We start with a 90-residue helical minibinder, modelled with its second, third and fourth helices against its target, a winged helix-turn-helix domain-containing protein from Pseudomonas.

Here is the target: MSIPDFQSVMRPVLEAVRDGVAIPLGALRECIADVFQLTEDERKERLPSGHQTVINNRVGWSRTYLNKAGLLTIPNKGMVQITDRGRHALASGLARICCGLAQAVSRIC

And here is the starting design: SSEEITRLMREIIALLAKDDLSEDEMDRLVDKMEKFAEAVVAAGVKKFSPSQRRLIRRLLPAMERFVKNNQFTDGTFFDKFIKFLKPLLA

In silico complex, binder last:
Amino acid sequence: MSIPDFQSVMRPVLEAVRDGVAIPLGALRECIADVFQLTEDERKERLPSGHQTVINNRVGWSRTYLNKAGLLTIPNKGMVQITDRGRHALASGLARICCGLAQAVSRIC
Amino acid sequence: SSEEITRLMREIIALLAKDDLSEDEMDRLVDKMEKFAEAVVAAGVKKFSPSQRRLIRRLLPAMERFVKNNQFTDGTFFDKFIKFLKPLLA
């Protein structure tokens, strides 16, 4: 298994910020690459478009998803910080985090 | 409103056409998709105008390409949004 999908990245993202300290997105990206023990080649691997690395894409979408679900906040541009709801989700012990973004779509059903 | 629904579809299509989104554009895309879904539900739309149907016909394949290019798995918000769109063309 190579680079994780963004849903697999969400719990590690919450774990990286669980102490409540706001950190820069760049630091988060490095932390997640380290957590998954990515090789230099994996860290450099790009999406078919060639514009963004796969790992940065995964961390970026994980950030967006968690923020929309209320598990992270963005206190300043380029920063991330866990919420109380994020801490509760982390305490659940689930290997993958399922977030409330589906709530908007669920209301459609 | 009908005008809001049309505007949101155009904006979403424009974002989906980009090969690379900034974090701000990622946030805006998700927000606009949610607002579009909410506006459709709130309007109680049974039938779209011909121009709106043409936009949905563009939006659906743009979403499918976007999911493929970003290599999203099943069960994501994006996958559910595609499932939301398909009946609108019935």

The binder's L21, M26, F66, F72 and F78 gathered around the target's W61. Along binder helix 2, E23, D27, D31 and E34 formed salt bridges with the target's R29, R63 and K68, while helix 4 lay against the target's nonpolar L101, V105 and I108.

All structures and binding outcomes here were computed, not measured. Each design was built on, and compared with, the best so far, which I'll call the reference.

## F84M

On this prediction, F84M made binding stronger. The phenylalanine, on binder helix 4, had touched the target's I108, and methionine reached V105 as well. Its flexible chain may have followed that nonpolar surface better than a rigid ring could. This design became the reference.

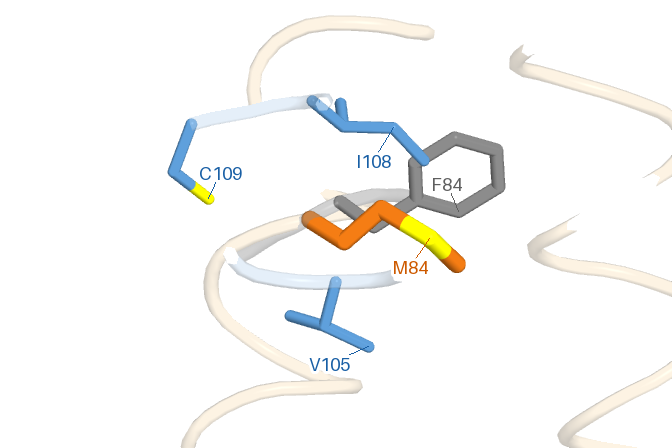
F84M beside target V105, I108 and C109, with the old side chain gray, the new one orange and target residues blue. Throughout, dashed lines are the polar contacts of just the one model drawn; some don't hold up in repeat predictions, and the text doesn't count them.

## E38N

The predicted effect of E38N on binding was neutral. On helix 2, a glutamate that grazed the target's A104 became an asparagine hydrogen-bonded to its R107. Meanwhile, the binder's E34 lost its salt bridge to target K68, so perhaps gains and losses cancelled. The reference stayed.

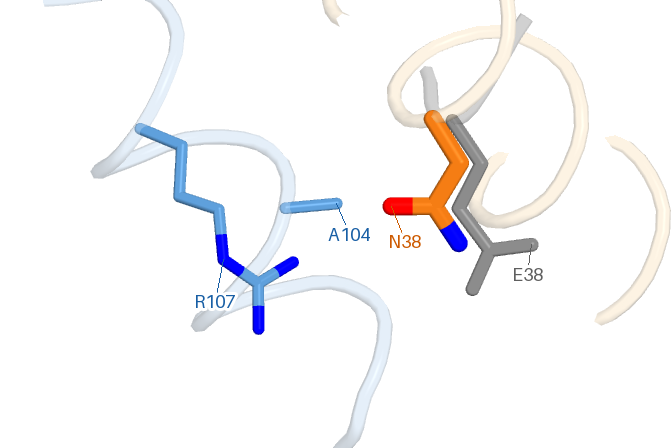
E38N with the target's A104 and R107.

## F78R

The computed outcome of F78R was a large loss of binding. This helix 4 phenylalanine had rested against the target's F6 and W61. With arginine, the binder could not be placed reliably, so I have no new contacts to describe. Presumably a charge was poorly suited to that aromatic patch. The swap was dropped.

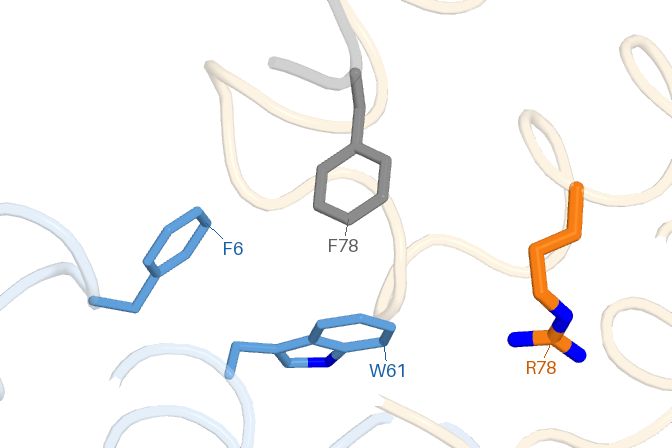
F78R laid onto the earlier design's pose, near target F6 and W61.

## P87K

Our calculations indicated that P87K favored complex formation. Proline, late in helix 4, had made no lasting contact with the target. Lysine hydrogen-bonded to the backbone of the target's I108 and C109 and leaned against C109, so its reach probably extended the interface. The swap joined F84M in the reference.

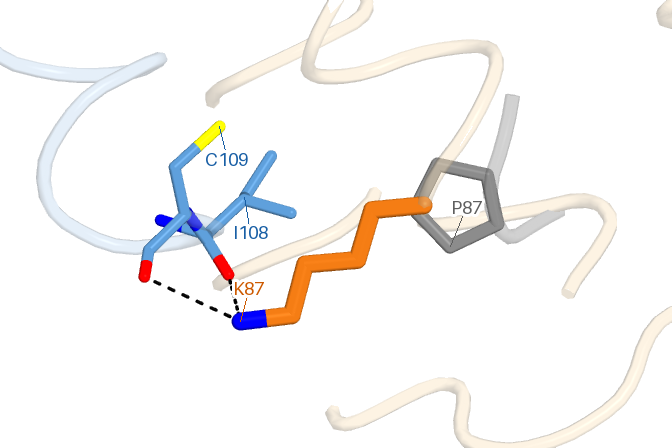
P87K next to target I108 and C109.

## D24E

Of the two, the reference and the D24E design, neither was predicted to be the better binder. Both acids on helix 2 only brushed the target's K77, so a longer chain with the same charge apparently offered little. The aspartate stayed.

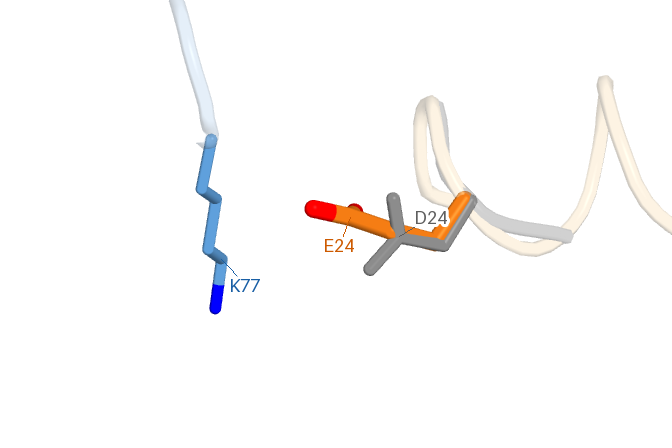
D24E and the target's K77.

## T73S and F77M

Under T73S and F77M together, the modelled affinity moved upward. In the binder's loop, serine kept threonine's contact and hydrogen bond with the target's D5. On helix 4, methionine retained the target's Y65 and L101, gave up F6 and picked up W61 and C99. That makes methionine a tempting explanation, but neither swap was tried alone, so we can't assign the credit. Both entered the reference.

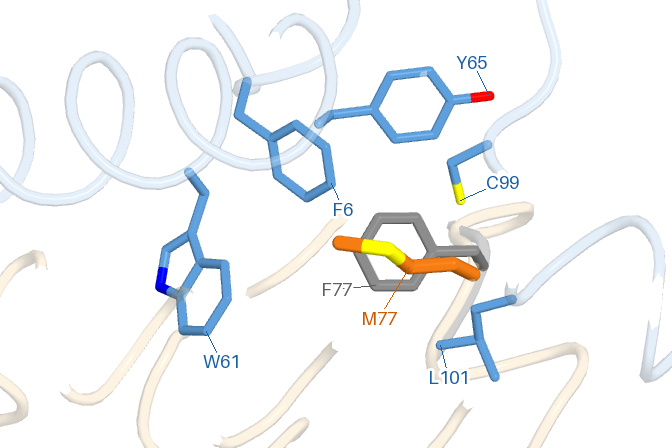
F77M among target F6, W61, Y65, C99 and L101.

## E23V

By this prediction, E23V left binding about the same. On helix 2, valine lost the salt bridge to the target's R29 but still touched its L25 and R63, and the binder's M26 gained contact with target T64. That salt bridge therefore looked dispensable. The reference kept its glutamate.

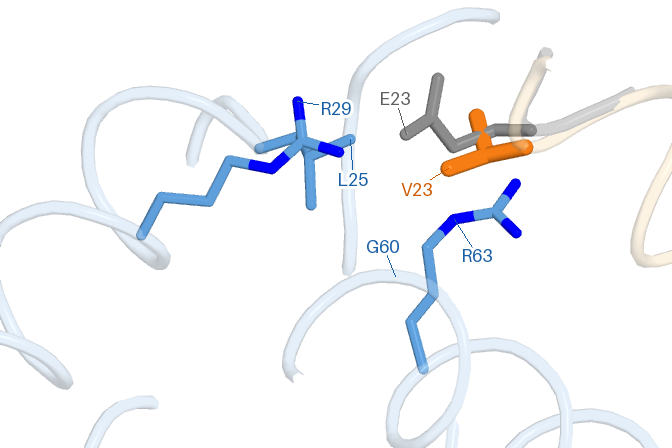
E23V with target L25, R29, G60 and R63.

## M84I

The effect of M84I on computed binding was negative. Isoleucine met the target's V105 and I108 just as methionine had, so the local contacts don't explain it. Its branched shape may have shifted the fit, since binder D27 and A37 lost close contact with target K68 and A104, respectively. Methionine stayed.

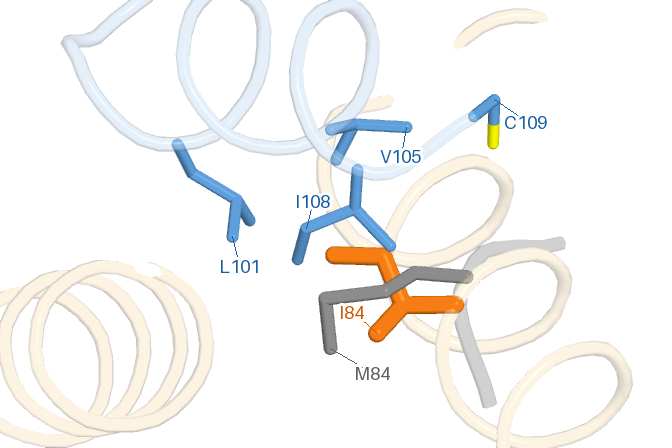
M84I near target L101, V105, I108 and C109.

## T76Y

For T76Y, the predicted outcome was a loss of binding. The loop threonine had sat against the target's F6, whereas tyrosine lay against its Q7 and Y65. Nearby, the binder's S73 no longer nestled against target D5, suggesting that the large ring disturbed the loop's seating. The swap was not kept.

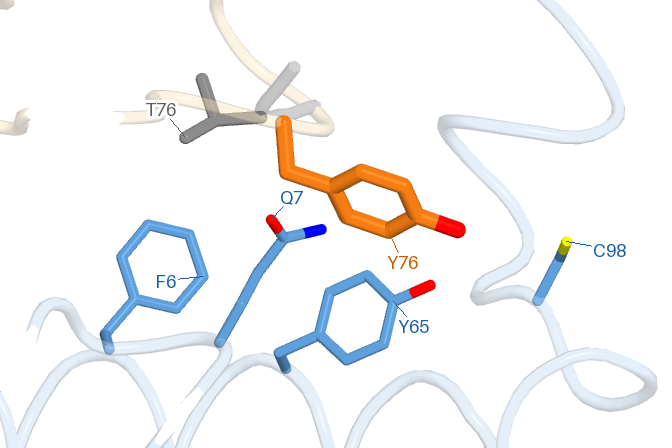
T76Y alongside target F6, Q7, Y65 and C98.

## K87I

Our calculations indicated that K87I was neutral toward complex formation. Lysine's hydrogen bond to the backbone of target I108 gave way to a contact between isoleucine and target C109. It seems either way of engaging the target's end could serve, with or without a positive charge. Lysine remained in the reference.

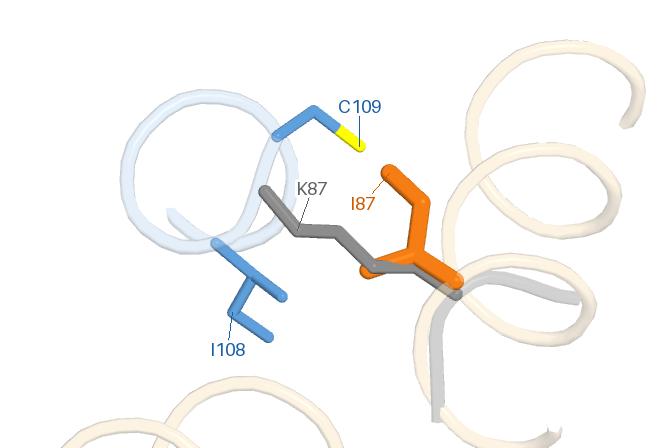
K87I beside the target's I108 and C109.

## D19Y and F66I

Between the reference and the design with D19Y and F66I, the better predicted binder was the reference, by far. Binder loop position 19 still touched the target's S49, and position 66, on helix 3, still touched its W61. Elsewhere, binder D27 and D31 both lost their hold on target K68. Removing a ring beside W61 might have hurt, as might the bulkier loop residue, but we can't separate them. Both were discarded.

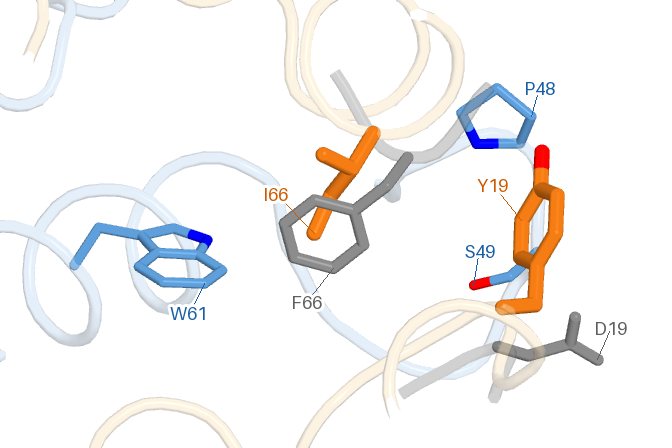
D19Y and F66I with target P48, S49 and W61.

## F66L and F78Q

Under F66L and F78Q, the expected affinity moved downward. Leucine only skimmed the target's W61. Glutamine gave up the target's F6 and W61 for a contact and hydrogen bond with its Y65. Both swaps thinned the nonpolar cover around W61, a plausible cause, though their shares are unknown. The reference kept both phenylalanines.

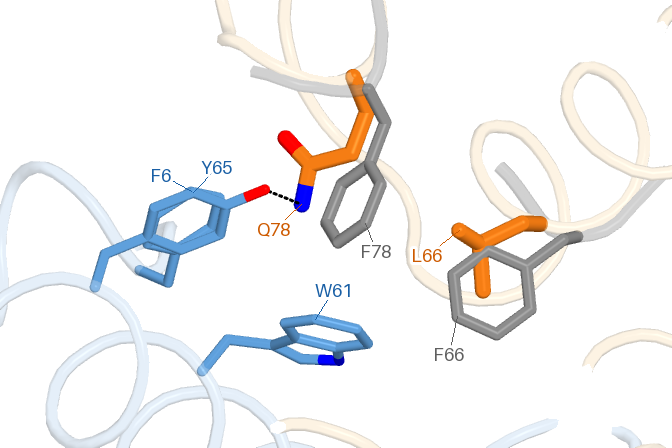
F66L and F78Q near target F6, W61 and Y65.

## A37K

As modelled, A37K made binding weaker. The small alanine on helix 2 had fitted against the target's A104. Lysine instead hydrogen-bonded to the backbone of target R107, while binder V30 and M33 came away from target L101. I'd infer that the longer side chain kept the helices from sitting closely. Alanine stayed.

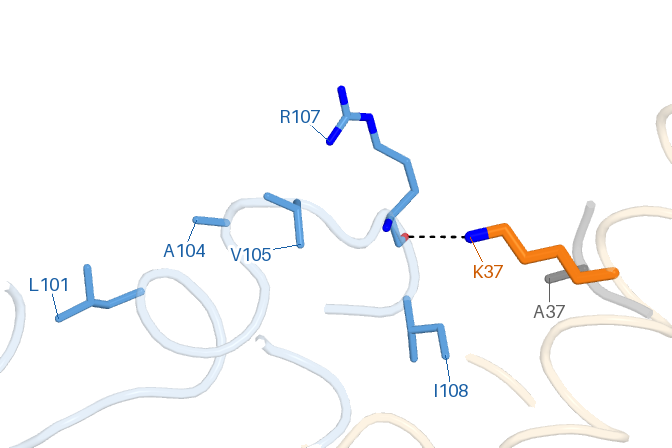
A37K among target L101, A104, V105, R107 and I108.

## N70W and S73I

The predicted effect of N70W with S73I was strongly negative. On helix 3, N70 had hydrogen-bonded to the target's N57 and made a backbone hydrogen bond with its R58, while the binder's S73 bonded to target D5. Tryptophan lay against target L47 and N57, and isoleucine against D5, but those bonds were gone. Lost polar pairing or added bulk, at either site, could be responsible. Neither swap was kept.

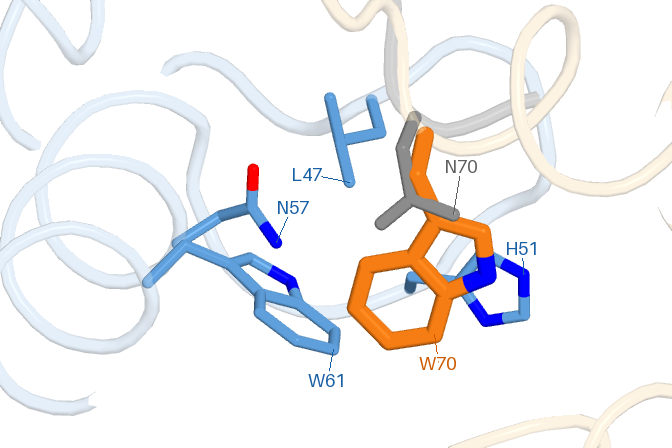
N70W with target L47, H51, N57 and W61.

## K80P

The calculated outcome of K80P was a loss of binding. Lysine had scarcely reached the target's A102 and V105, and proline sat closer to both. But proline lacks the backbone NH that helices use for hydrogen bonding, and it may have distorted helix 4. Binder V30, E34 and A37 also lost contacts with target L101, G100 and A104. The reference was unchanged.

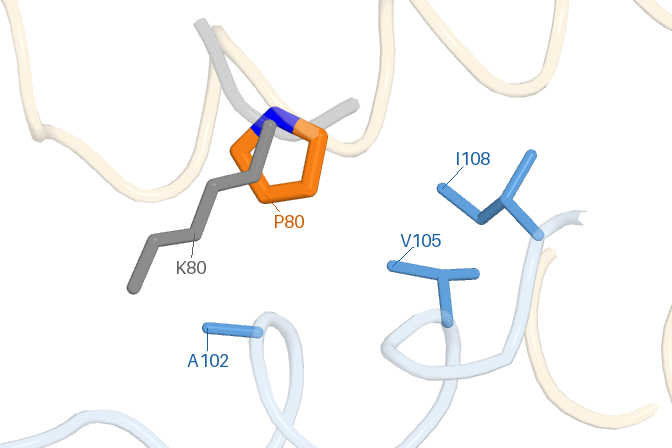
K80P next to target A102, V105 and I108.

## Q71L

Of the reference and the Q71L design, neither came out ahead in predicted binding. In the binder's loop, leucine preserved the contacts with target L47 and P48 and the backbone hydrogen bond with target R58. Those interactions apparently didn't need glutamine's amide. The swap was not carried forward.

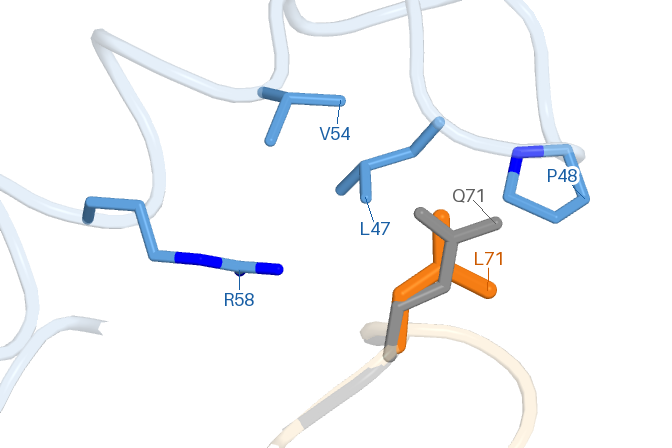
Q71L beside target L47, P48, V54 and R58.

## F72Y and F78Y

Under F72Y and F78Y, the computed affinity fell sharply. Both rings still met the target's F6 and W61, and binder Y72 even hydrogen-bonded to W61. However, the binder's Q71 lost its interactions with target L47 and R58. Perhaps a hydroxyl crowded this cluster or was costly to bury, though we can't say which swap mattered more. Both were dropped.

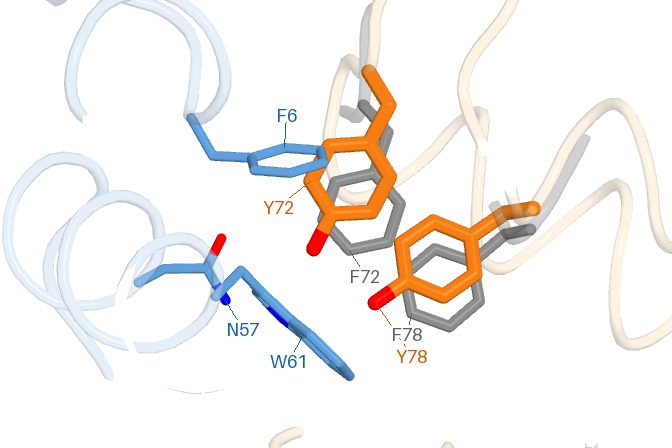
F72Y and F78Y with target F6, N57 and W61.

## The resulting design

The best design overall carried T73S, F77M, F84M and P87K. It was predicted to bind far better than the start, and its interface was modelled with confidence.

Here is its sequence: SSEEITRLMREIIALLAKDDLSEDEMDRLVDKMEKFAEAVVAAGVKKFSPSQRRLIRRLLPAMERFVKNNQFSDGTMFDKFIKMLKKLLA

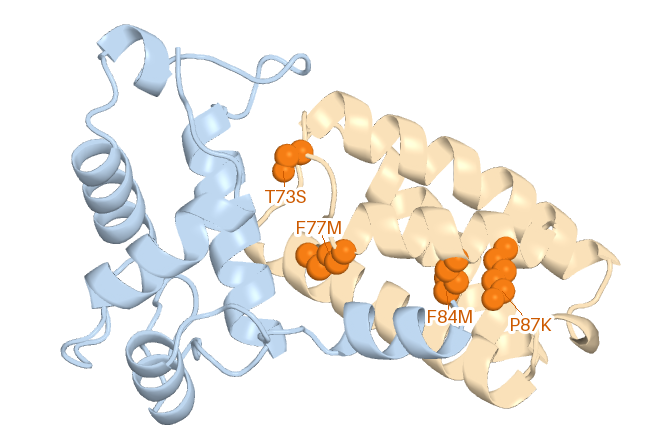
The whole final complex, target pale blue and binder pale orange, with side chains changed from the start as orange spheres.

So what does this target want? The predictions favored nonpolar cover for its F6 and W61, supplied by binder F66, F72 and F78. Every design that altered those rings fared worse, although only F78R was tried alone. Beside them, the favored design kept compact hydrogen-bonding residues, N70 and S73, facing target N57 and D5, and a small residue at binder position 76.

Along the target's L101 to C109, the predictions favored flexible methionine at binder position 84, small alanine at 37, and lysine or isoleucine at 87. Methionine at 77 was favored together with S73. Binder D27 and D31 paired with target R63 and K68, but were never swapped, while binder positions 23, 24, 38 and 71 tolerated the one alternative each received.

The predictions argued against charge, and probably added polarity, in the aromatic cluster, and against bulk at binder positions 37 and 76, isoleucine at 84 and proline at 80. Several of those designs gained a hydrogen bond and still lost predicted binding, so judge each new contact alongside what the rest of the interface gave up.